Designing a minibinder against a TfoX N-terminal domain protein

Our target is a TfoX N-terminal domain-containing protein from Bacteroidota. The site is a set of strands and adjoining loops, where methionines and aromatic side chains lie among charged residues.

Here is the target sequence, possibly one domain of the protein: MAFDEKMADRVREIIAPAAKKVEEKKMFGGLCFMVNDKMCVGVKAETVMLRLDPAHVDTLLEEEGCTQMVMGDRIAKGYVFVDNTVLRTKKQLEHWIKMALEYNKIAPPSKKK

We begin with this helical, 63-residue minibinder: NEEDYENSPEMYLIMGIMMLQMDLLAVRRAAAGGASAAQRRRIRRLRRRIRRLRRLLRRVQAQ

Predicted starting complex, target first:
């Protein structure tokens, strides 16, 4: 179905001034923000997906509204889902988006080709 | 659309898998008291799509 366009606007407002190259790609009923040719943030109807530093994920999973599905896939490390219910304020959203932007600076490219 | 990832880099496949997992979680939460026939069909479809994307991802990662 459709993604939350209001949340997408909020995410865009944070990312746009903080990054040089941003692309938005619609896929699988969501909107993916690609930053510097790397996945950074995904927006769905009721959740936001974030690529974060894998070393910090275990701690972050303790925060309310943050979950990680068991994927059985090595590449899934560092990806979390955050419920929109804990992203209501600008401060709440910035907390998560800024961590994703920080990791994005050092994250490996998605693919060598 | 699934066609958007025919020649997709690894990243698109990862995003697709994760986004479908969010859909699967939502259906399973809605069906916690017992899944309807429609919900069971949707769960099966989502699982099949996820398996297909995982196979494609493994092929890309092996190259």
């Amino acid at each position: 179905m459709a993604f939350d366009e209001k949340m997408a606007d909020r995410v865009r407002e944070i990312i746009a001034p903080a990054a040089k190259k941003v692309e938005e790609k619609k896929m699988f009923g969501g909107l993916c923000f690609m930053v510097n040719d790397k996945m950074c943030v995904g927006v769905k109807a009721e959740t936001v997906m974030l690529r974060l530093d894998p070393a910090h994920v275990d701690t972050l999973l303790e925060e309310e509204g943050c979950t990680q599905m068991v994927m059985g896939d090595r590449i899934a490390k560092g990806y979390v889902f955050v419920d929109n219910t804990v992203l209501r304020t600008k401060k709440q959203l910035e907390h998560w988006i800024k961590m994703a932007l920080e990791y994005n600076k050092i994250a490996p490219p998605s693919k060598k080709k | 659309n699934e066609e958007d990832y025919e020649n997709s880099p690894e990243m698109y496949l990862i995003m697709g898998i994760m986004m479908l997992q969010m859909d699967l979680l939502a259906v399973r939460r809605a069906a916690a008291g017992g899944a309807s026939a429609a919900q069971r069909r949707r769960i099966r479809r989502l699982r099949r799509r996820i398996r297909r994307l995982r196979r494609l991802l493994r092929r890309v990662q092996a190259q």

The binder meets the site mainly through its second helix. Every structure and effect on binding here is a computational judgment, with nothing measured. We compare each variant with the parent, the best design so far, and substitutions carry forward only when a variant replaces it.

We start in the binder's first helix with p.Glu6Arg, and predicted binding is about the same. Neither side chain keeps a contact with the target, which probably explains why reversing the charge matters little.

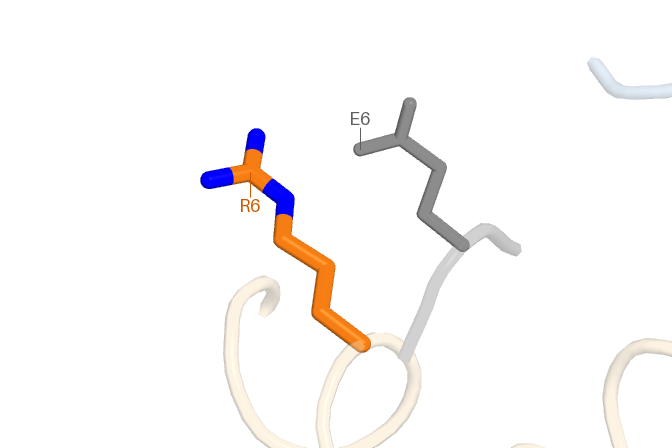
In these close-ups old side chains are gray, new ones orange and target residues blue, though none is near enough to p.Glu6Arg to be drawn. The close-ups each come from a single predicted structure, whose polar contacts are dashed; the text goes by what most predictions agree on, which may be fewer bonds.

Next door, p.Tyr5Phe gives a comparable predicted binder. Tyrosine has no lasting partner, whereas phenylalanine, lacking the hydroxyl, rests against the target's Lys25, Met27 and Met34. So extra contact need not bring a gain.

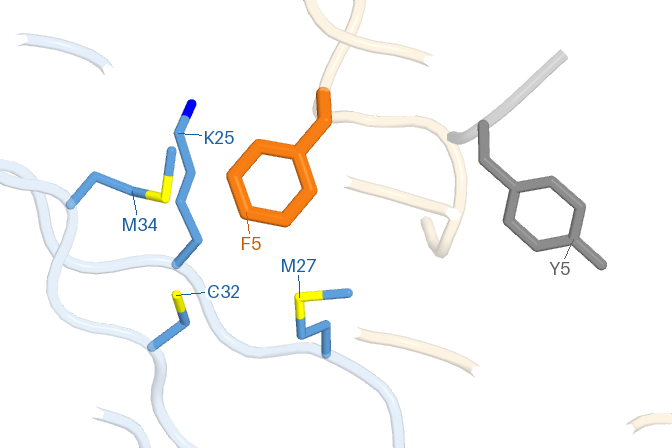
Here is p.Tyr5Phe with target residues Lys25, Met27, Cys32 and Met34.

In the second helix, p.Met15Tyr with p.Met18Pro makes a poorer predicted binder. The parent's Met15 lies against the target's Met27, Cys32, Met39 and Met49, and Met18 against Met49, Met71, Tyr79 and Phe81. The variant cannot be placed reliably. Proline may disrupt the helix, or tyrosine may fit badly; we cannot separate the two.

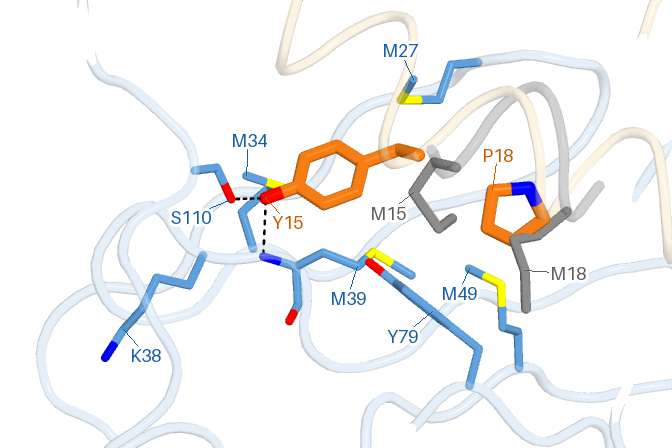
We see p.Met15Tyr and p.Met18Pro with target residues including Met27, Met39, Met49 and Tyr79.

Near that helix's start, p.Glu10Asp and p.Met11Asn leave predicted binding essentially unchanged. Glu10 only grazes the target, while Asp10 hydrogen-bonds to its Lys111 backbone. Asn11 gives up methionine's packing against target Met34, Lys38 and Met39, and the binder shifts. Gains and losses may cancel.

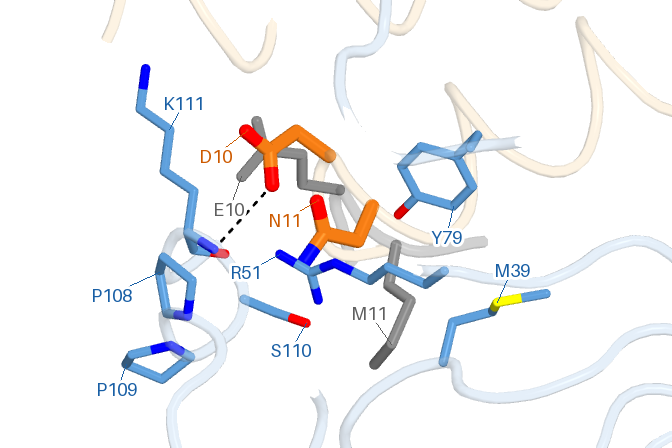
Target residues Met39, Tyr79, Ser110 and Lys111 accompany p.Glu10Asp and p.Met11Asn.

Further along, p.Ile14Val with p.Met19Tyr is neither a better nor a poorer predicted binder. The smaller valine keeps target Ile75 but loses Tyr79. Tyr19 retains methionine's partners Phe28 and Lys44, trades Gly30 for Met27 and Met49, and hydrogen-bonds to the target's Leu31 backbone. One substitution could be masking the other.

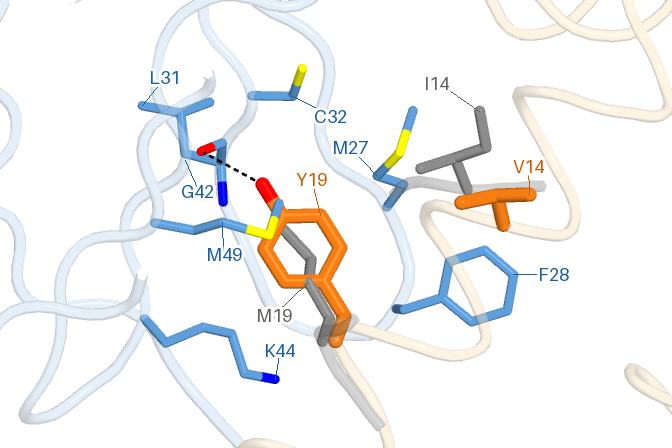
This view shows p.Ile14Val and p.Met19Tyr with target residues Met27, Phe28, Leu31 and Lys44.

Still in the second helix, p.Leu25Met yields a better predicted binder and becomes the parent. Leucine has no stable contact, but the longer, flexible methionine reaches the target's Phe81, plausibly extending the hydrophobic interface. Elsewhere, binder Arg29 gains a salt bridge to target Glu46.

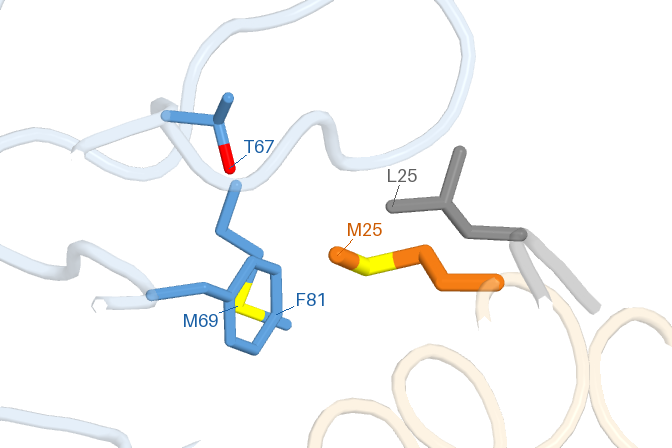
Here p.Leu25Met appears with target residues Thr67, Met69 and Phe81.

Combining p.Glu6Phe in the first helix with p.Asp23Leu in the second produces a far poorer predicted binder, with no dependable placement. In the parent, Glu6 has no steady partner, while Asp23 forms a salt bridge with target Lys44. Losing that charge pair is the likelier cause, though it is not tested alone.

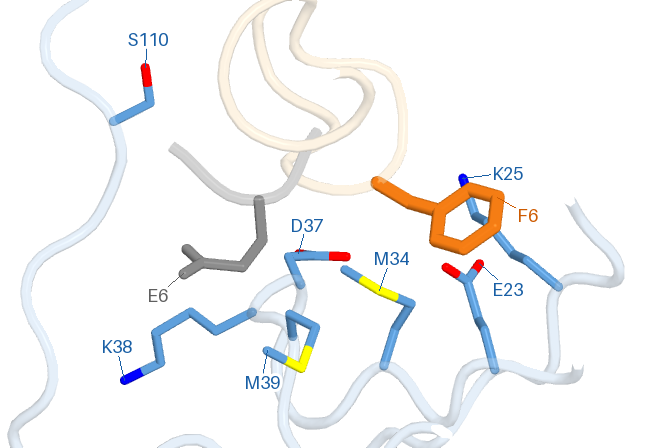
Overlaid on the parent's pose, p.Glu6Phe appears with target residues including Lys25, Met34 and Lys38.

With p.Asp4Ala in the first helix and p.Met22Phe in the second, we get a poorer predicted binder. Position 4 has no persistent contact in either design. Phe22 exchanges target Met49 for Met69, the binder shifts, and its Met25 and Arg29 lose Phe81 and Glu46, respectively. A rigid ring may not fit where methionine can bend.

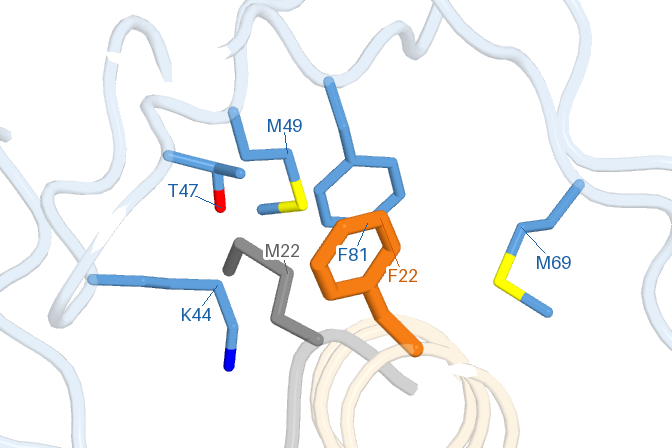
We see p.Met22Phe among target residues Lys44, Thr47, Met49, Met69 and Phe81.

The second-helix pair p.Met11Gln and p.Met19Phe is a better predicted binder, and both carry forward. Gln11 keeps target Met34, adds Met39 and Ser110, and hydrogen-bonds to the Met39 backbone. Phe19 keeps target Phe28, Gly30 and Lys44, loses Met49, and adds Met27, Cys32 and Gly42. Those glycines may leave room for a flat ring, but either substitution could supply the gain.

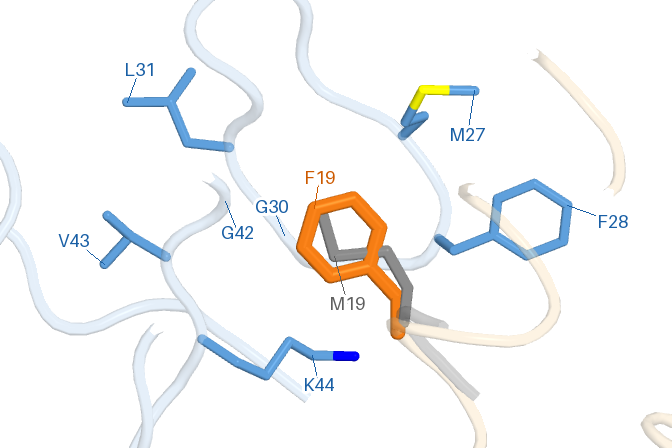
Around p.Met19Phe are target residues Met27, Phe28, Gly30, Gly42 and Lys44.

In the same helix, p.Glu10Tyr with p.Ile17Trp makes a poorer predicted binder. Tyr10 merely brushes the target, where Glu10 had no regular contact. Trp17 keeps target Met71 but leaves Met69 for Asp73, Ile75 and Ala76. The binder also loses Gln11's hydrogen bond and a salt bridge from Asp4 to target Lys25, so the added bulk may disturb its seating.

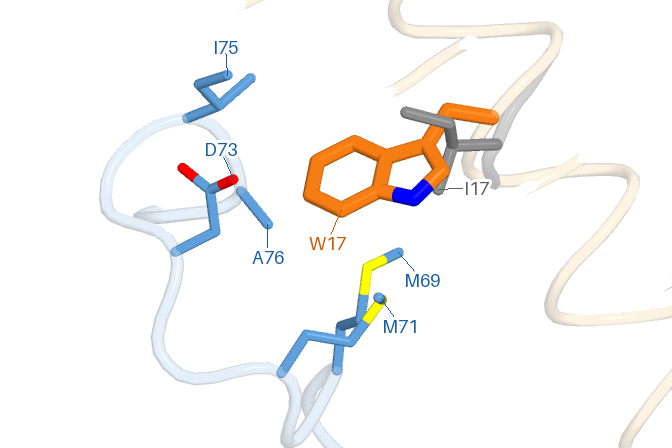
Here is p.Ile17Trp with target residues Met69, Met71, Asp73, Ile75 and Ala76.

Now take p.Tyr12Leu, early in the second helix: it is a poorer predicted binder. Tyrosine lies against the target's Met27 and Phe28, while leucine only skims Met27. The larger ring seems to cover this patch better.

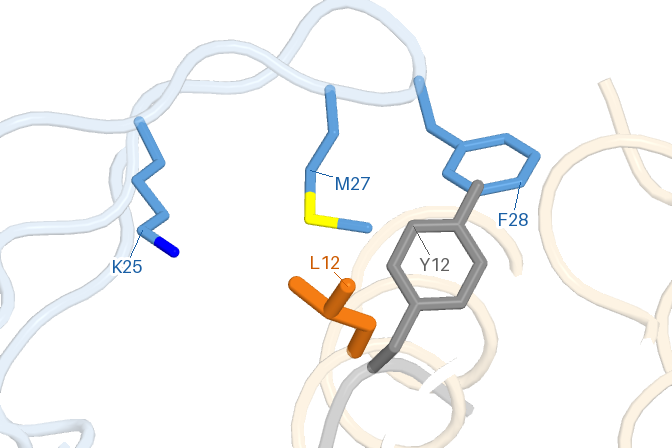
Target residues Lys25, Met27 and Phe28 are shown with p.Tyr12Leu.

At the same position, p.Tyr12Met also gives a poorer predicted binder. Methionine keeps target Met27 but swaps Phe28 for Met34, and binder Asp4 loses its salt bridge. Hydrophobic character alone apparently cannot replace tyrosine.

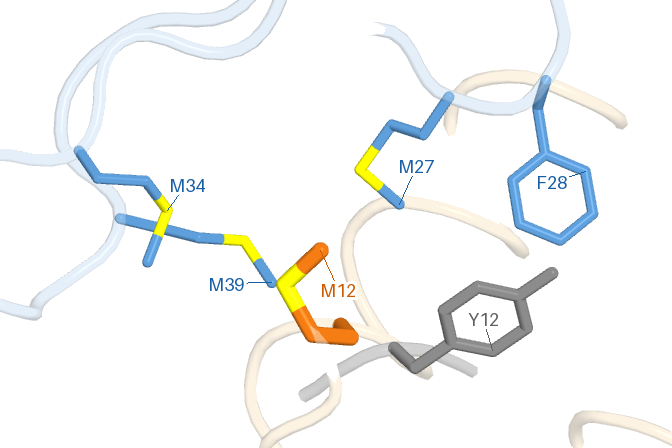
This is p.Tyr12Met with target residues Met27, Phe28, Met34 and Met39.

Together, p.Ser8Asn in the loop before the second helix and p.Arg54Glu in the third helix make a better predicted binder, our new parent. Asn8, like serine, only brushes the target's tail. Arg54 grazes target Val70 and Met71, whereas Glu54 hydrogen-bonds to the Gly72 backbone. Yet the binder's Gln11 hydrogen bond and Arg29 salt bridge disappear, so the contacts do not clearly explain the gain.

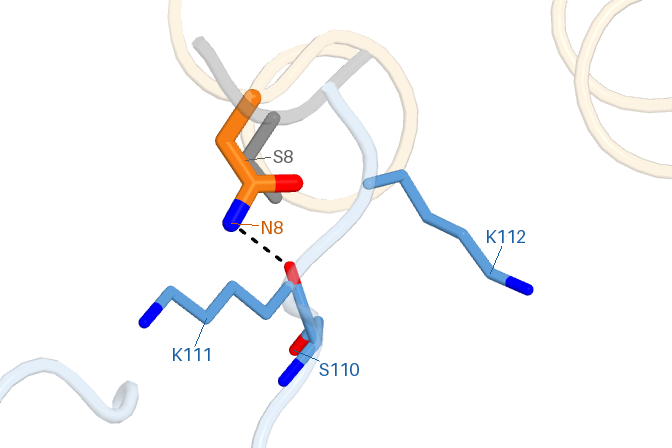
We see p.Ser8Asn beside target residues Ser110, Lys111 and Lys112.

Midway along the second helix, p.Phe19Gln with p.Met22Glu is a far poorer predicted binder. The new side chains hydrogen-bond to target Lys44 and Thr47, respectively, but these positions lose their packing against Phe28, Cys32, Met49 and Phe81, and the binder moves. Polar groups probably compensate badly for that hydrophobic burial.

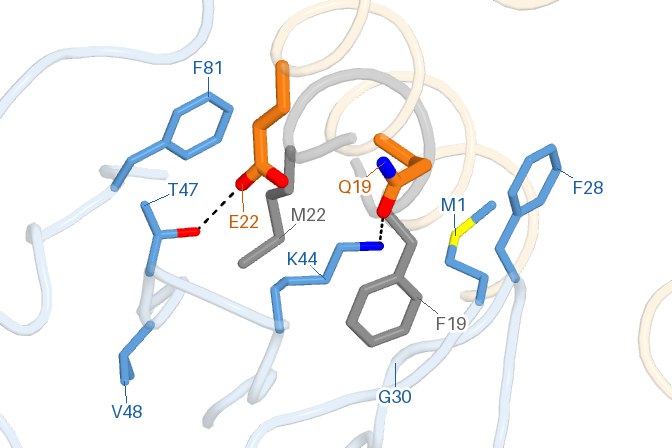
Here p.Phe19Gln and p.Met22Glu appear with target residues Phe28, Lys44, Thr47 and Phe81.

Nearby, p.Met18Val and p.Leu20Tyr give a better predicted binder, and both join the parent. Valine holds target Met49 and Met69 but releases Phe81. Tyrosine, like leucine, sits against target Phe28, perhaps with favorable ring-to-ring packing. Binder Arg29 also regains Glu46. We cannot credit either substitution alone.

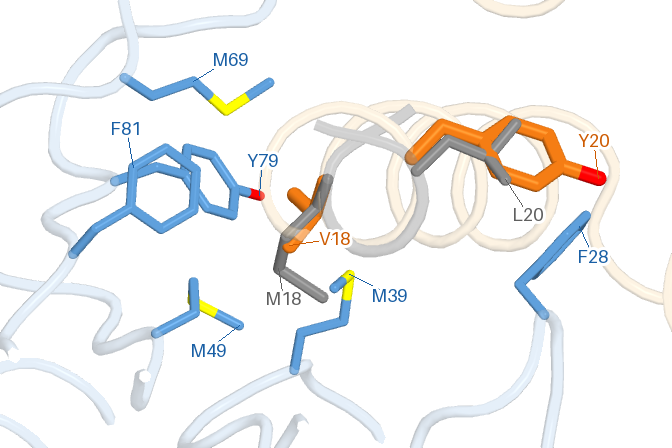
Target residues Phe28, Met49, Met69 and Phe81 accompany p.Met18Val and p.Leu20Tyr.

Pairing p.Met25Trp with the third-helix substitution p.Leu57Val yields a poorer predicted binder. Position 57 has no sustained contact either way. Trp25 meets target Thr47 and Asp83 instead of Phe81, suggesting that the bulky ring misses methionine's hydrophobic resting place.

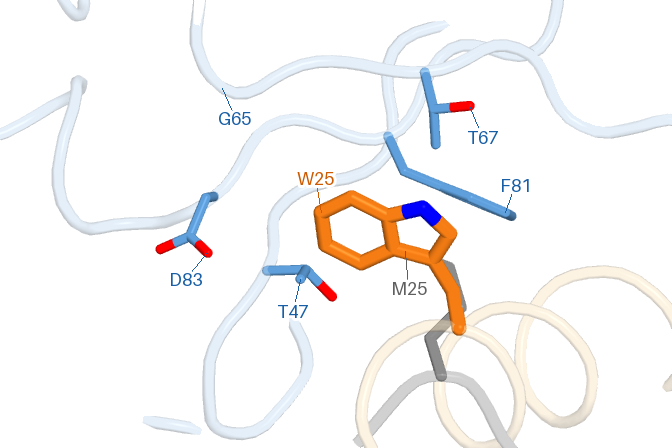
This view shows p.Met25Trp with target residues Thr47, Phe81 and Asp83.

Toward opposite ends of the second helix, p.Glu10Lys and p.Arg29Trp make a far poorer predicted binder. In this parent, Glu10 touches target Ser110 and hydrogen-bonds to the Lys111 backbone; lysine does neither and may be repelled by that lysine-rich tail. Trp29 rests on target Thr47, forfeiting arginine's salt bridges to Glu46 and Asp83. Both losses may contribute.

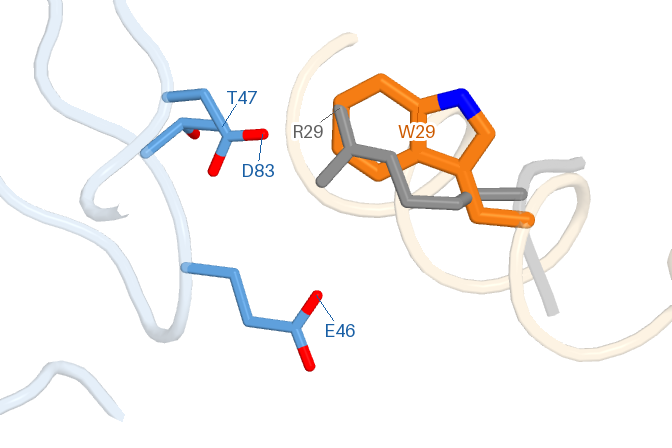
Here is p.Arg29Trp with target residues Glu46, Thr47 and Asp83.

The neighboring substitutions p.Gln11Asp and p.Tyr12Leu produce a poorer predicted binder. Asp11 hydrogen-bonds to target Ser110 but abandons glutamine's packing against Met34 and Met39. Leu12 retains target Met27 and Phe28 this time, while binder Asp4 loses its salt bridge. Since leucine alone is already unfavorable, aspartate's share is uncertain.

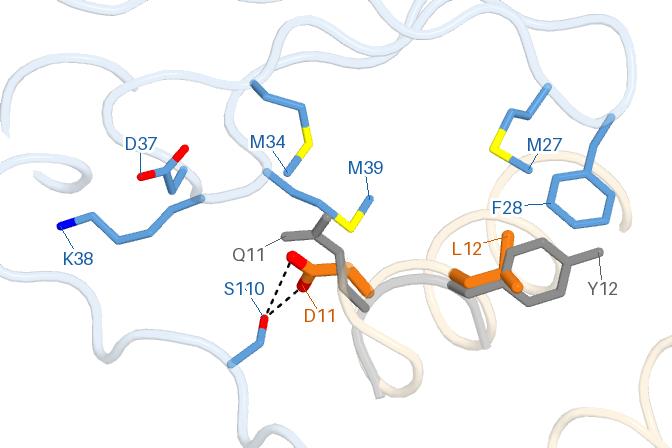
We see p.Gln11Asp and p.Tyr12Leu with target residues Met27, Phe28, Met34, Met39 and Ser110.

The best design overall carries p.Ser8Asn, p.Met11Gln, p.Met18Val, p.Met19Phe, p.Leu20Tyr, p.Leu25Met and p.Arg54Glu. It is a far better predicted binder than the start, with a confidently modelled interface.

Its sequence is: NEEDYENNPEQYLIMGIVFYQMDLMAVRRAAAGGASAAQRRRIRRLRRRIRRLERLLRRVQAQ

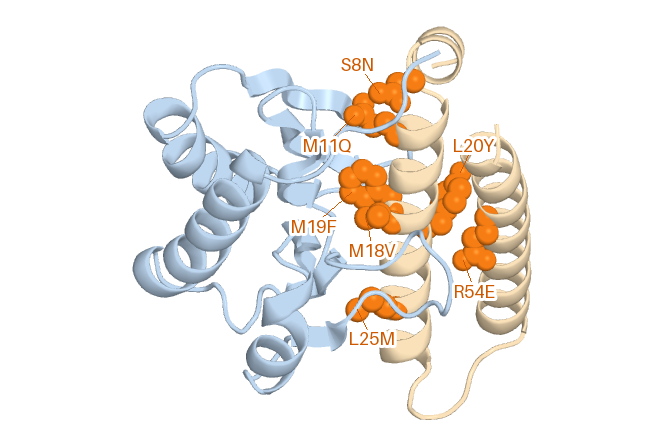
The whole final complex shows the target in pale blue, the binder in pale orange and the changed side chains as orange spheres.

So what does this target want? The predictions favor a helix with a largely hydrophobic face. The binder's aromatic Tyr12, Phe19 and Tyr20 gather around target Phe28. Flexible methionines suit binder positions 15, 22 and 25, spanning the site from Met27 to Phe81, while a compact valine fits at 18 and glutamine at 11. Among the retained substitutions, only methionine at 25 shows its benefit in isolation.

Around that face, the predictions favor complementary charges: binder Asp23 against target Lys44, Arg29 against Glu46 and Asp83, and an acidic residue at 10 near the lysine-rich tail. They disfavor leucine or methionine at 12. On the less certain evidence of paired substitutions, they also argue against proline within the binding helix, polar residues at 19 and 22, bulky rings at 17, 22 and 25, and removing the charges at 23 and 29.